# Changing an antibody Fv against ribonuclease VapC47

The target is ribonuclease VapC47 from Mycobacterium tuberculosis.

Target sequence: MIYMDTSALTKLLISEPETTELRTWLTAQSGQGEDAATSTLGRVELMRVVARYGQPGQTERARYLLDGLDILPLTEPVIGLAETIGPATLRSLDAIHLAAAAQIKRELTAFVTYDHRLLSGCREVGFVTASPGAVR

Starting Fv, with heavy (HC) and light (LC) chains each numbered sequentially: VH: EVQLVQSGAEVKKPGASVKVSCKASGYTSTRYDIHWVRQAPGQGLEWIGGIRLVSGITFYRRKFQGRVTMTADTSTSTVYMELSSLRSEDTAVYYCARRNMILLIFEYWGQGTLVTVSS VL: DVQVTQSPSSLSASVGDRVTITCRSSESIKDLNGKSYLSWYLHKPGKAPQLLIYEVSNLYSGVPDRFSGSGSGTDFTLTISSLQPEDFATYYCQQVGIDSSTFGQGTKVEIK

Structure prediction before any mutation:
Amino acid sequence: MIYMDTSALTKLLISEPETTELRTWLTAQSGQGEDAATSTLGRVELMRVVARYGQPGQTERARYLLDGLDILPLTEPVIGLAETIGPATLRSLDAIHLAAAAQIKRELTAFVTYDHRLLSGCREVGFVTASPGAVR
Amino acid sequence: EVQLVQSGAEVKKPGASVKVSCKASGYTSTRYDIHWVRQAPGQGLEWIGGIRLVSGITFYRRKFQGRVTMTADTSTSTVYMELSSLRSEDTAVYYCARRNMILLIFEYWGQGTLVTVSS
Amino acid sequence: DVQVTQSPSSLSASVGDRVTITCRSSESIKDLNGKSYLSWYLHKPGKAPQLLIYEVSNLYSGVPDRFSGSGSGTDFTLTISSLQPEDFATYYCQQVGIDSSTFGQGTKVEIK
């Protein structure tokens, strides 16, 4: 299982410098049988990105992309974990992404994000991260 | 290993219907589309339509609208394509293909099903 | 409705030759972010089609790097830099939409 936050999902919808390498990396993961997930938060955030910055037709493409993902629920245990998970400097929405991904911790092969603070949070909790095309 | 296995060859008379199945195996998810593509003898590939397995939403090429019906059984990971009011020009090999909904690519294809329509 | 037209319809070539196949869409298939969902396939009789190139120029996993794709707007090209014996086949371009798809007519690459 691969968890993608909104920074990764946005690059699949809107062309950015990392988009080509992200798609190449995802193609290889799909060939290995890896499925992709996000959370209800990732769904909300992506649709709000489209509402603010999207072009005609991108709403439908965003919905199509989300239909191809497992959407992890924000349960009471997840919200509780989000209150304390990761470093104290982690933003609330980033903490929710991290806690949502913890639901699939045993199946999680990569947490895909380009957000620097969320990358730090992933490392603190022991998640394997990927940011294809990012500067090292 | 991802595999799509289709039902066997069919021989039909004009005016009949045919129902071809496409069973997916080796998947850990059901979040994909199944599309159908055919090739008549001496012709190129022709897209027929597709179905979103998770929602059952279908989309058909206008040429086939009203003659084609696609359905899914998510419990068995099987998709069906039914083509009605068969004509001799419907003689073709029918392929199912899985579309990756994240990448918009047709990466896995079935072996093909020959449908012969003859009087 | 977007139509795609390939040329040539057939060609003869020898092993080691450089082969170029073109695909033209009836209208620009570039989306508002500059992406074009155009794929290339290899097809042999009795076999299922095989994906070679997606999104104009991206090589599919396991496809040899002698295959390349290029183009923009309405004009797209598949190139085989040095033809191999296994490359004699029919090649198709495909425009990919969410609710629709269109294949080109195909280009048969035959041994000279």
């Amino acid at each position: 299982m691969i968890y993608m936050d909104t920074s990764a999902l946005t690059k699949l919808l809107i062309s950015e410098p990392e988009t080509t390498e992200l798609r190449t990396w995802l193609t290889a993961q799909s060939g290995q049988g890896e499925d992709a997930a996000t959370s209800t938060l990732g769904r909300v955030e992506l649709m709000r990105v489209v509402a603010r910055y999207g072009q005609p037709g991108q709403t439908e493409r965003a919905r199509y992309l989300l239909d191809g993902l497992d959407i992890l629920p924000l349960t009471e245990p997840v919200i509780g974990l989000a209150e304390t998970i990761g470093p104290a400097t982690l933003r609330s929405l980033d903490a929710i992404h991290l806690a949502a991904a913890a639901q699939i911790k045993r199946e999680l092969t990569a947490f895909v994000t380009y957000d620097h603070r969320l990358l730090s949070g992933c490392r603190e909790v022991g998640f394997v991260t990927a940011s294809p095309g990012a500067v090292r | 290993e991802v595999q799509l296995v289709q039902s066997g060859a069919e021989v039909k008379k004009p005016g009949a219907s045919v129902k071809v199945s496409c069973k997916a195996s080796g998947y850990t998810s059901t979040r994909y589309d199944i599309h159908w593509v055919r090739q008549a003898p001496g012709q190129g590939l022709e897209w027929i339509g597709g179905i979103r397995l998770v929602s059952g939403i279908t989309f058909y090429r206008r040429k086939f609208q009203g003659r084609v019906t696609m359905t899914a059984d998510t419990s068995t990971s099987t998709v069906y394509m039914e083509l009605s009011s068969l004509r001799s020009e419907d003689t073709a090999v029918y392929y199912c293909a899985r579309r990756n909904m994240i990448l918009l690519i047709f990466e896995y294809w079935g072996q093909g099903t020959l449908v012969t329509v003859s009087s | 409705d977007v139509q795609v037209t390939q040329s040539p319809s057939s060609l003869s070539a020898s092993v080691g030759d450089r082969v170029t196949i073109t695909c033209r869409s009836s209208e620009s298939i570039k989306d508002l972010n500059g992406k074009s969902y155009l794929s290339w396939y290899l097809h042999k009789p009795g076999k299922a089609p095989q994906l070679l190139i997606y999104e104009v120029s991206n090589l599919y996993s396991g496809v040899p790097d002698r295959f390349s794709g290029s183009g923009s707007g309405t004009d797209f090209t598949l190139t085989i830099s040095s033809l191999q014996p296994e490359d004699f086949a029919t090649y198709y371009c495909q425009q990919v939409g969410i609710d629709s798809s269109t294949f080109g007519q195909g280009t048969k690459v035959e041994i000279k």

Every structure and every effect on binding described here comes from computation, not experiment.

## LC K35->F

True or false: would LC K35->F outperform the starting design? True, predicted binding improves greatly.

In CDR-L1, LC K35 rests against target S15 and holds its positive charge close to target R23. Phenylalanine removes that charge and spreads its ring across target L12, L13, I14, S15, T19 and R23. Relief from repulsion and broader packing could both contribute. This variant becomes the parent, the design on which the next changes are made.

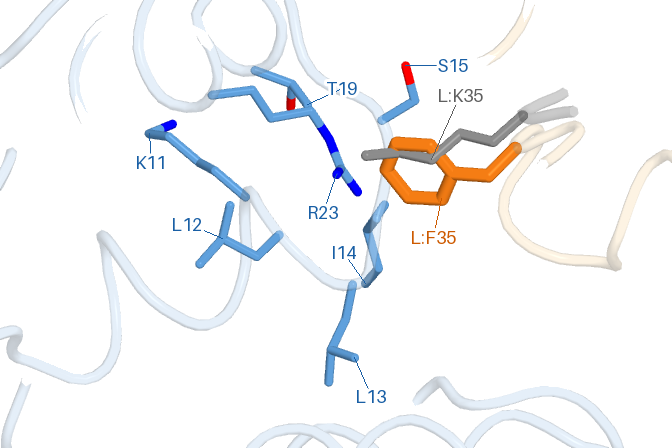
LC K35->F, with the old side chain in gray, the new one in orange and target residues, including L12 to S15 and R23, in blue. The close-ups each come from a single predicted structure, whose polar contacts are dashed; the text counts only contacts that most of the models share.

## HC R52->V and LC L32->F

Could HC R52->V with LC L32->F boost affinity? No, predicted binding stays about level.

HC R52, in CDR-H2, lies against target Y64 and forms a salt bridge with target D67, while the short valine makes no lasting contact. LC L32 touches target Q55 and P56, and phenylalanine keeps only the latter. New packing elsewhere, including LC Y54 against target T27, may offset these losses. The parent stays.

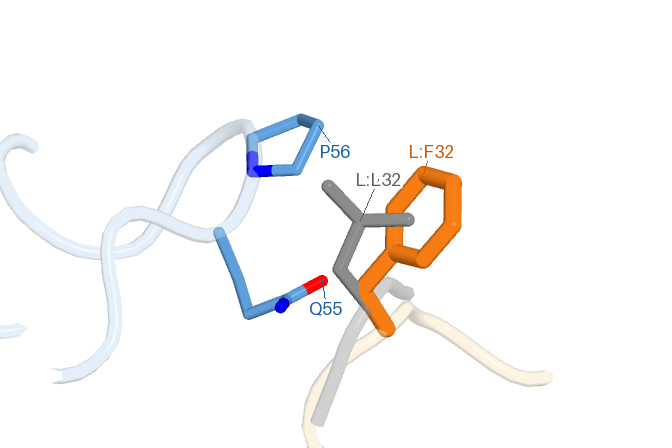
LC L32->F beside target Q55 and P56.

## HC R31->N

What does HC R31->N do to binding strength? Predicted strength is essentially unaffected.

This CDR-H1 arginine pairs with target D70 and hydrogen-bonds to the backbone of target D67. Asparagine gives up both interactions, but offers D70 a hydrogen bond and still sits against target G68 and L69. A neutral polar group seems an adequate substitute here, though the change is not kept.

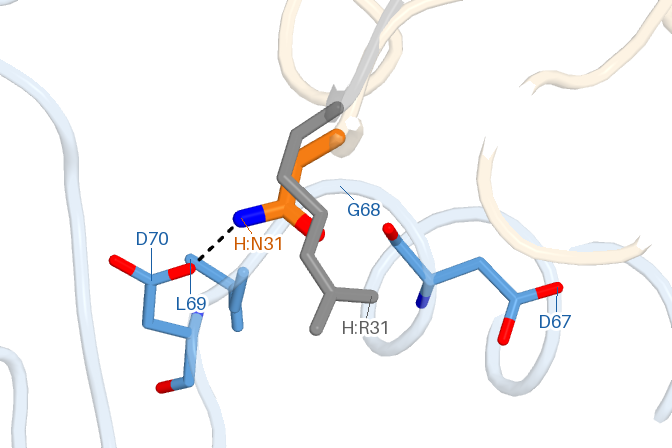
HC R31->N alongside target D67, G68, L69 and D70.

## HC L104->F and LC F35->K

Would HC L104->F with LC F35->K help or hurt? The pair is predicted to hurt.

In CDR-H3, HC F104 meets target R61 and Y64 just as leucine does. The restored LC K35 trades the ring's broad packing for a hydrogen bond to target T20. Since this reverses the first trial's gain, lysine is the likelier cause, although the trial does not separate the changes. Both are dropped.

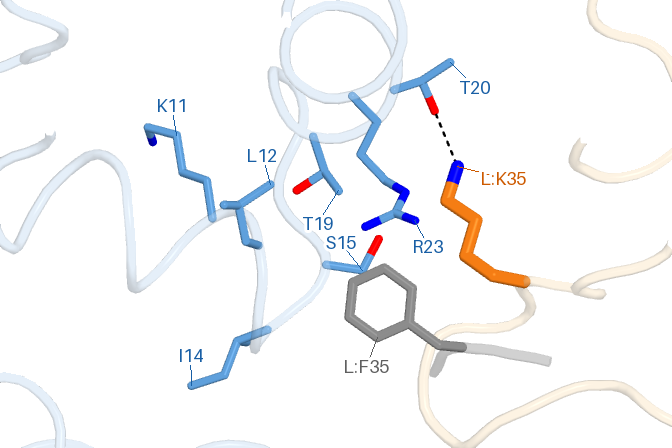
LC F35->K near target L12, I14, S15, T19, T20 and R23.

## HC I105->L

True or false: would HC I105->L bind better than the parent? True, the prediction favors it.

Both isomers only graze target T27 from CDR-H3. Elsewhere, LC I98 gains packing against target E60, while LC N33 loses its hold on target L13. These contacts do not explain the improvement. HC L105 is carried forward.

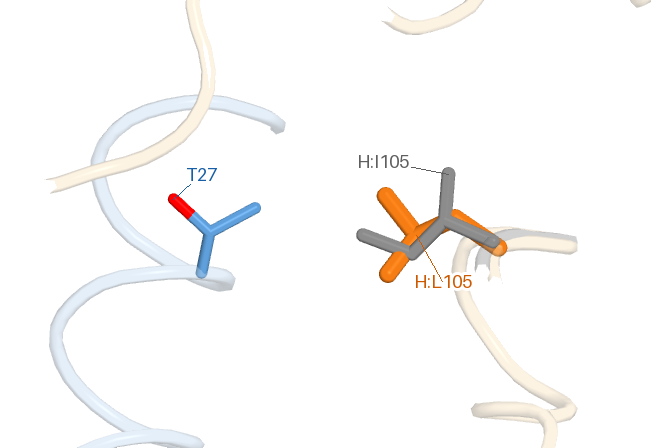
HC I105->L next to target T27.

## HC V54->K

Could HC V54->K strengthen the interaction? No, binding is expected to stay about the same.

HC V54 sits against target D67, so a positive charge in this part of CDR-H2 looks attractive. Yet the lysine hardly reaches that aspartate and forms no salt bridge with it. HC R31 gains one with target D35, without a net benefit. The parent keeps its valine.

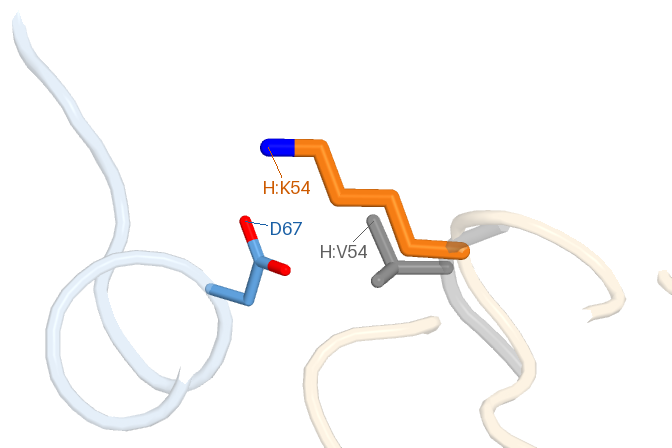
HC V54->K beside target D67.

## HC D33->I and LC F35->T

How do HC D33->I and LC F35->T affect binding strength? Predicted strength increases.

Both positions actually lose contact. HC I33 cannot make the aspartate's hydrogen bond to target Y64, and LC T35 merely brushes target R23 in place of the ring's wide footprint. However, the HC I102 backbone now hydrogen-bonds to target R23, and LC D31 forms a salt bridge with target R61.

The gain may come from this resettling of the interface. It also suggests that avoiding lysine at LC position 35 matters more than having a ring there. Both changes enter the parent.

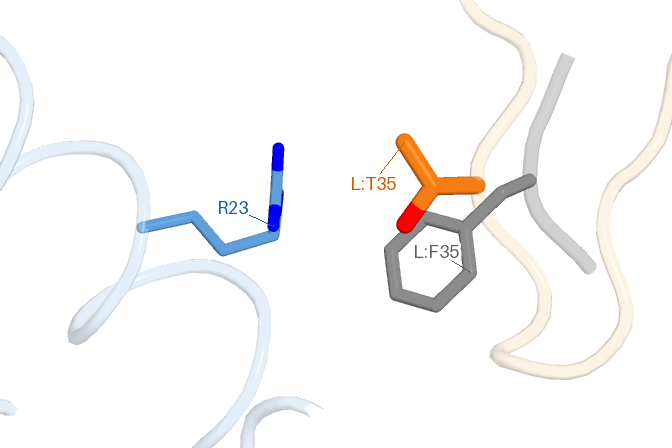
LC F35->T near target R23, with the old binder laid onto the new pose.

## HC R31->N and LC N33->D

Would HC R31->N with LC N33->D help or hurt? They hurt, according to the prediction.

HC N31 again replaces the salt bridge to target D70 with a hydrogen bond. In CDR-L1, LC N33 bonds to the backbone of target L12 and touches target L13, whereas aspartate pairs with target R61. The backbone bond from HC I102 to target R23 also disappears. These losses may outweigh the new charge pair, but neither change can be blamed alone. The parent stands.

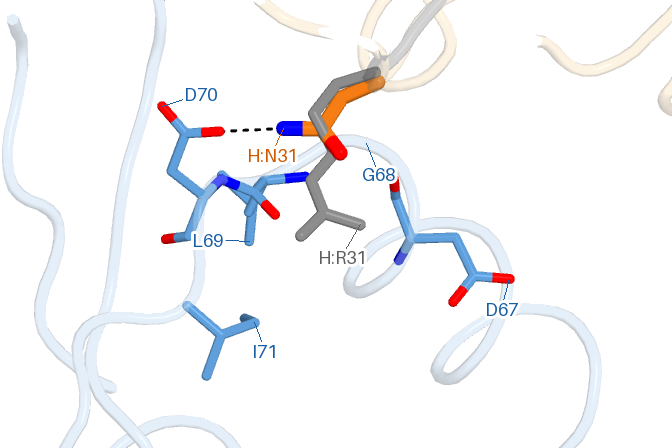
HC R31->N along the target stretch from D67 to I71.

## HC L104->I, HC E107->I and LC N33->D

True or false: would HC L104->I, HC E107->I and LC N33->D together beat the parent? False, the variant is predicted to underperform.

HC I104 loses leucine's faint contact with target Y64, and HC I107 replaces a hydrogen bond to target S30 with packing. LC D33 leaves target L12 and L13 for a backbone bond with target S15 and a salt bridge with target R23. Meanwhile, the backbones of HC I102 and HC L103 both lose their bonds to that arginine. The light chain may be drawing it away from CDR-H3. None of the changes is kept.

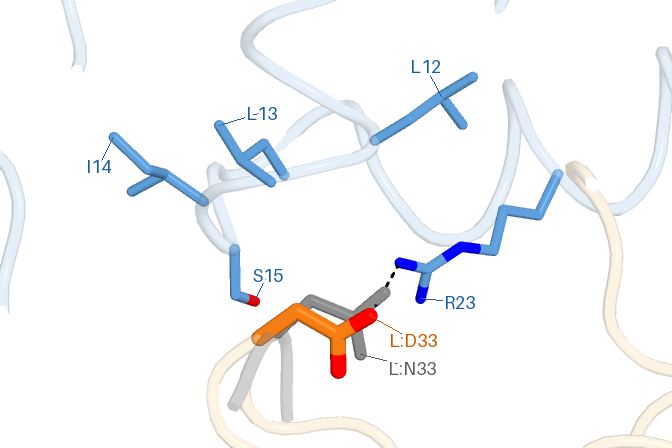
LC N33->D among target L12, L13, I14, S15 and R23.

## HC L104->I and LC N58->K

Could HC L104->I with LC N58->K boost affinity? Yes, modelled binding improves.

In CDR-L2, LC N58 scarcely reaches target T24. The longer lysine hydrogen-bonds to both that threonine and the backbone of target T20, plausibly anchoring the loop to this helix. HC I104 this time settles against target Y64, which leucine only skims. Either change could contribute, and both are carried forward.

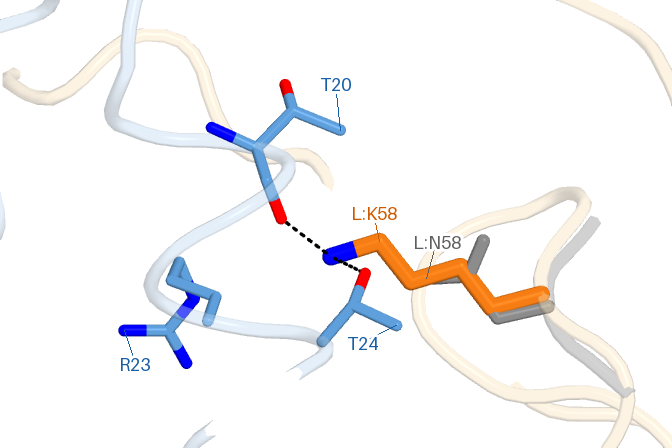
LC N58->K beside target T20, R23 and T24.

## LC N33->D and LC Y37->F

What impact do LC N33->D and LC Y37->F have? Computed binding strength is about unchanged.

LC F37 lies against target R23 as tyrosine does. LC D33 trades the bond to target L12 for a backbone bond to target S15 and a salt bridge with R23. That arginine in turn loses its salt bridge with LC E55 and its bond to the HC L103 backbone, so it seems simply to swap partners. The parent is retained.

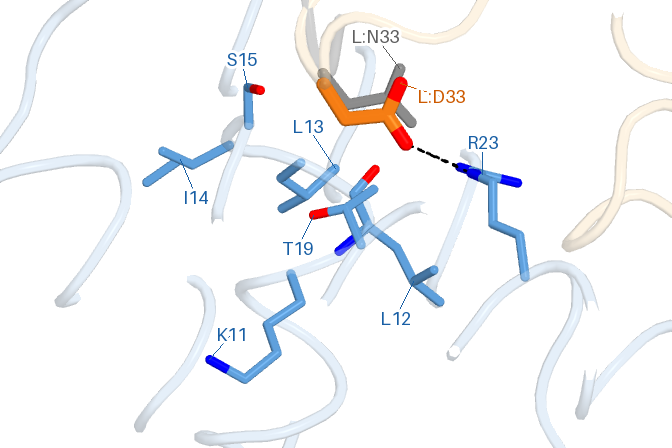
LC N33->D with target K11 to S15, T19 and R23.

## HC R31->S and HC E107->L

Would HC R31->S with HC E107->L help or hurt? They are predicted to hurt badly.

In the parent, HC R31 lies along target G68, L69 and D70 and pairs with the aspartate, while HC E107 hydrogen-bonds to target S30. The variant cannot be placed reliably on the target, so its contacts are unknown. Serine may be too short to do the work of arginine or asparagine, but that is conjecture. Both changes are discarded.

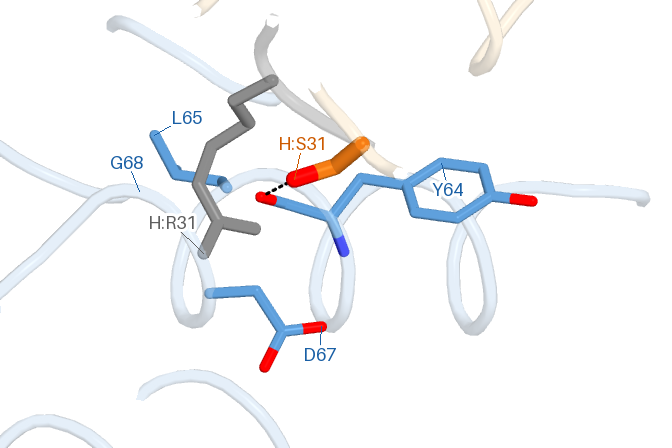
HC R31->S with target Y64, L65, D67 and G68, the old binder laid onto the new pose.

## HC R99->M and HC E107->I

True or false: would HC R99->M with HC E107->I outperform the parent? True, though the predicted gain is slight.

Both changes replace charged CDR-H3 residues with hydrophobic ones. HC M99 gives up a hydrogen bond to target Y64, and HC I107 rests against target S30 instead of bonding to it. HC S29 gains hydrogen bonds to target D35 and D70, while HC R31 loses its salt bridge to the latter. The gains may narrowly outweigh the losses, and the pair joins the parent.

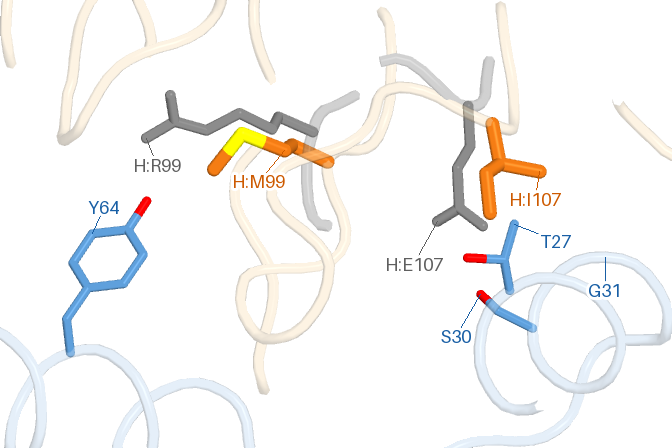
HC E107->I and HC R99->M with target T27, S30, G31 and Y64.

## HC I33->E, HC I102->V and LC N33->D

Could HC I33->E, HC I102->V and LC N33->D tighten binding? Yes, they are predicted to tighten it slightly.

HC E33 keeps isoleucine's packing against target Y64 and adds a hydrogen bond. The smaller HC V102 preserves the contacts with target L65, G68 and L69, along with the backbone bond to target R23. LC D33 gives up target L12 and I14 and pairs with target R61. Adding polar contacts while CDR-H3 keeps hold of R23 may explain the edge, though no single change can be credited. All three are kept.

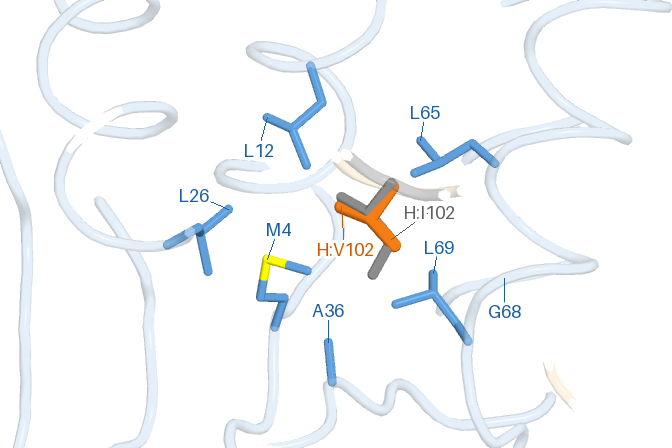
HC I102->V amid target residues including L26, L65, G68 and L69.

## The final design

The last variant is the best overall, with far better predicted binding than the start and a confidently modelled interface. It carries HC D33->E, R99->M, I102->V, L104->I, I105->L and E107->I, plus LC N33->D, K35->T and N58->K.

Final sequence: VH: EVQLVQSGAEVKKPGASVKVSCKASGYTSTRYEIHWVRQAPGQGLEWIGGIRLVSGITFYRRKFQGRVTMTADTSTSTVYMELSSLRSEDTAVYYCARMNMVLILFIYWGQGTLVTVSS VL: DVQVTQSPSSLSASVGDRVTITCRSSESIKDLDGTSYLSWYLHKPGKAPQLLIYEVSKLYSGVPDRFSGSGSGTDFTLTISSLQPEDFATYYCQQVGIDSSTFGQGTKVEIK

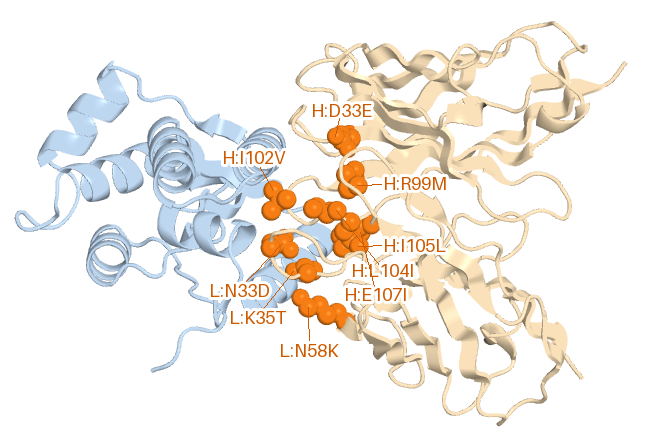
The final complex, with the target in pale blue, the binder in pale orange and side chains that differ from the start as orange spheres.

## What VapC47 wants from a binder

The predictions favor a hydrophobic CDR-H3, with HC M101, V102 and L103 covering target L26, T27, Y64, L65, G68 and L69. They also prefer leucine to isoleucine at HC position 105, for reasons the contacts leave open.

Around that core, they favor complementary polar groups. HC R31 and R52 face the target's acidic D67 to D70 stretch, HC E33 bonds to target Y64, LC D31 and D33 pair with target R61, and LC K58 reaches target T20 and T24. Most retained changes arrive in combination, so their individual worth is uncertain. LC D33, in particular, appears in better, level and worse variants.

The favored designs hold target R23 with LC E55 and the CDR-H3 backbone, and keep LC position 35 uncharged. The predictions argue against lysine there, against combinations that pull R23 away from CDR-H3, and against pairing serine at HC position 31 with leucine at HC position 107.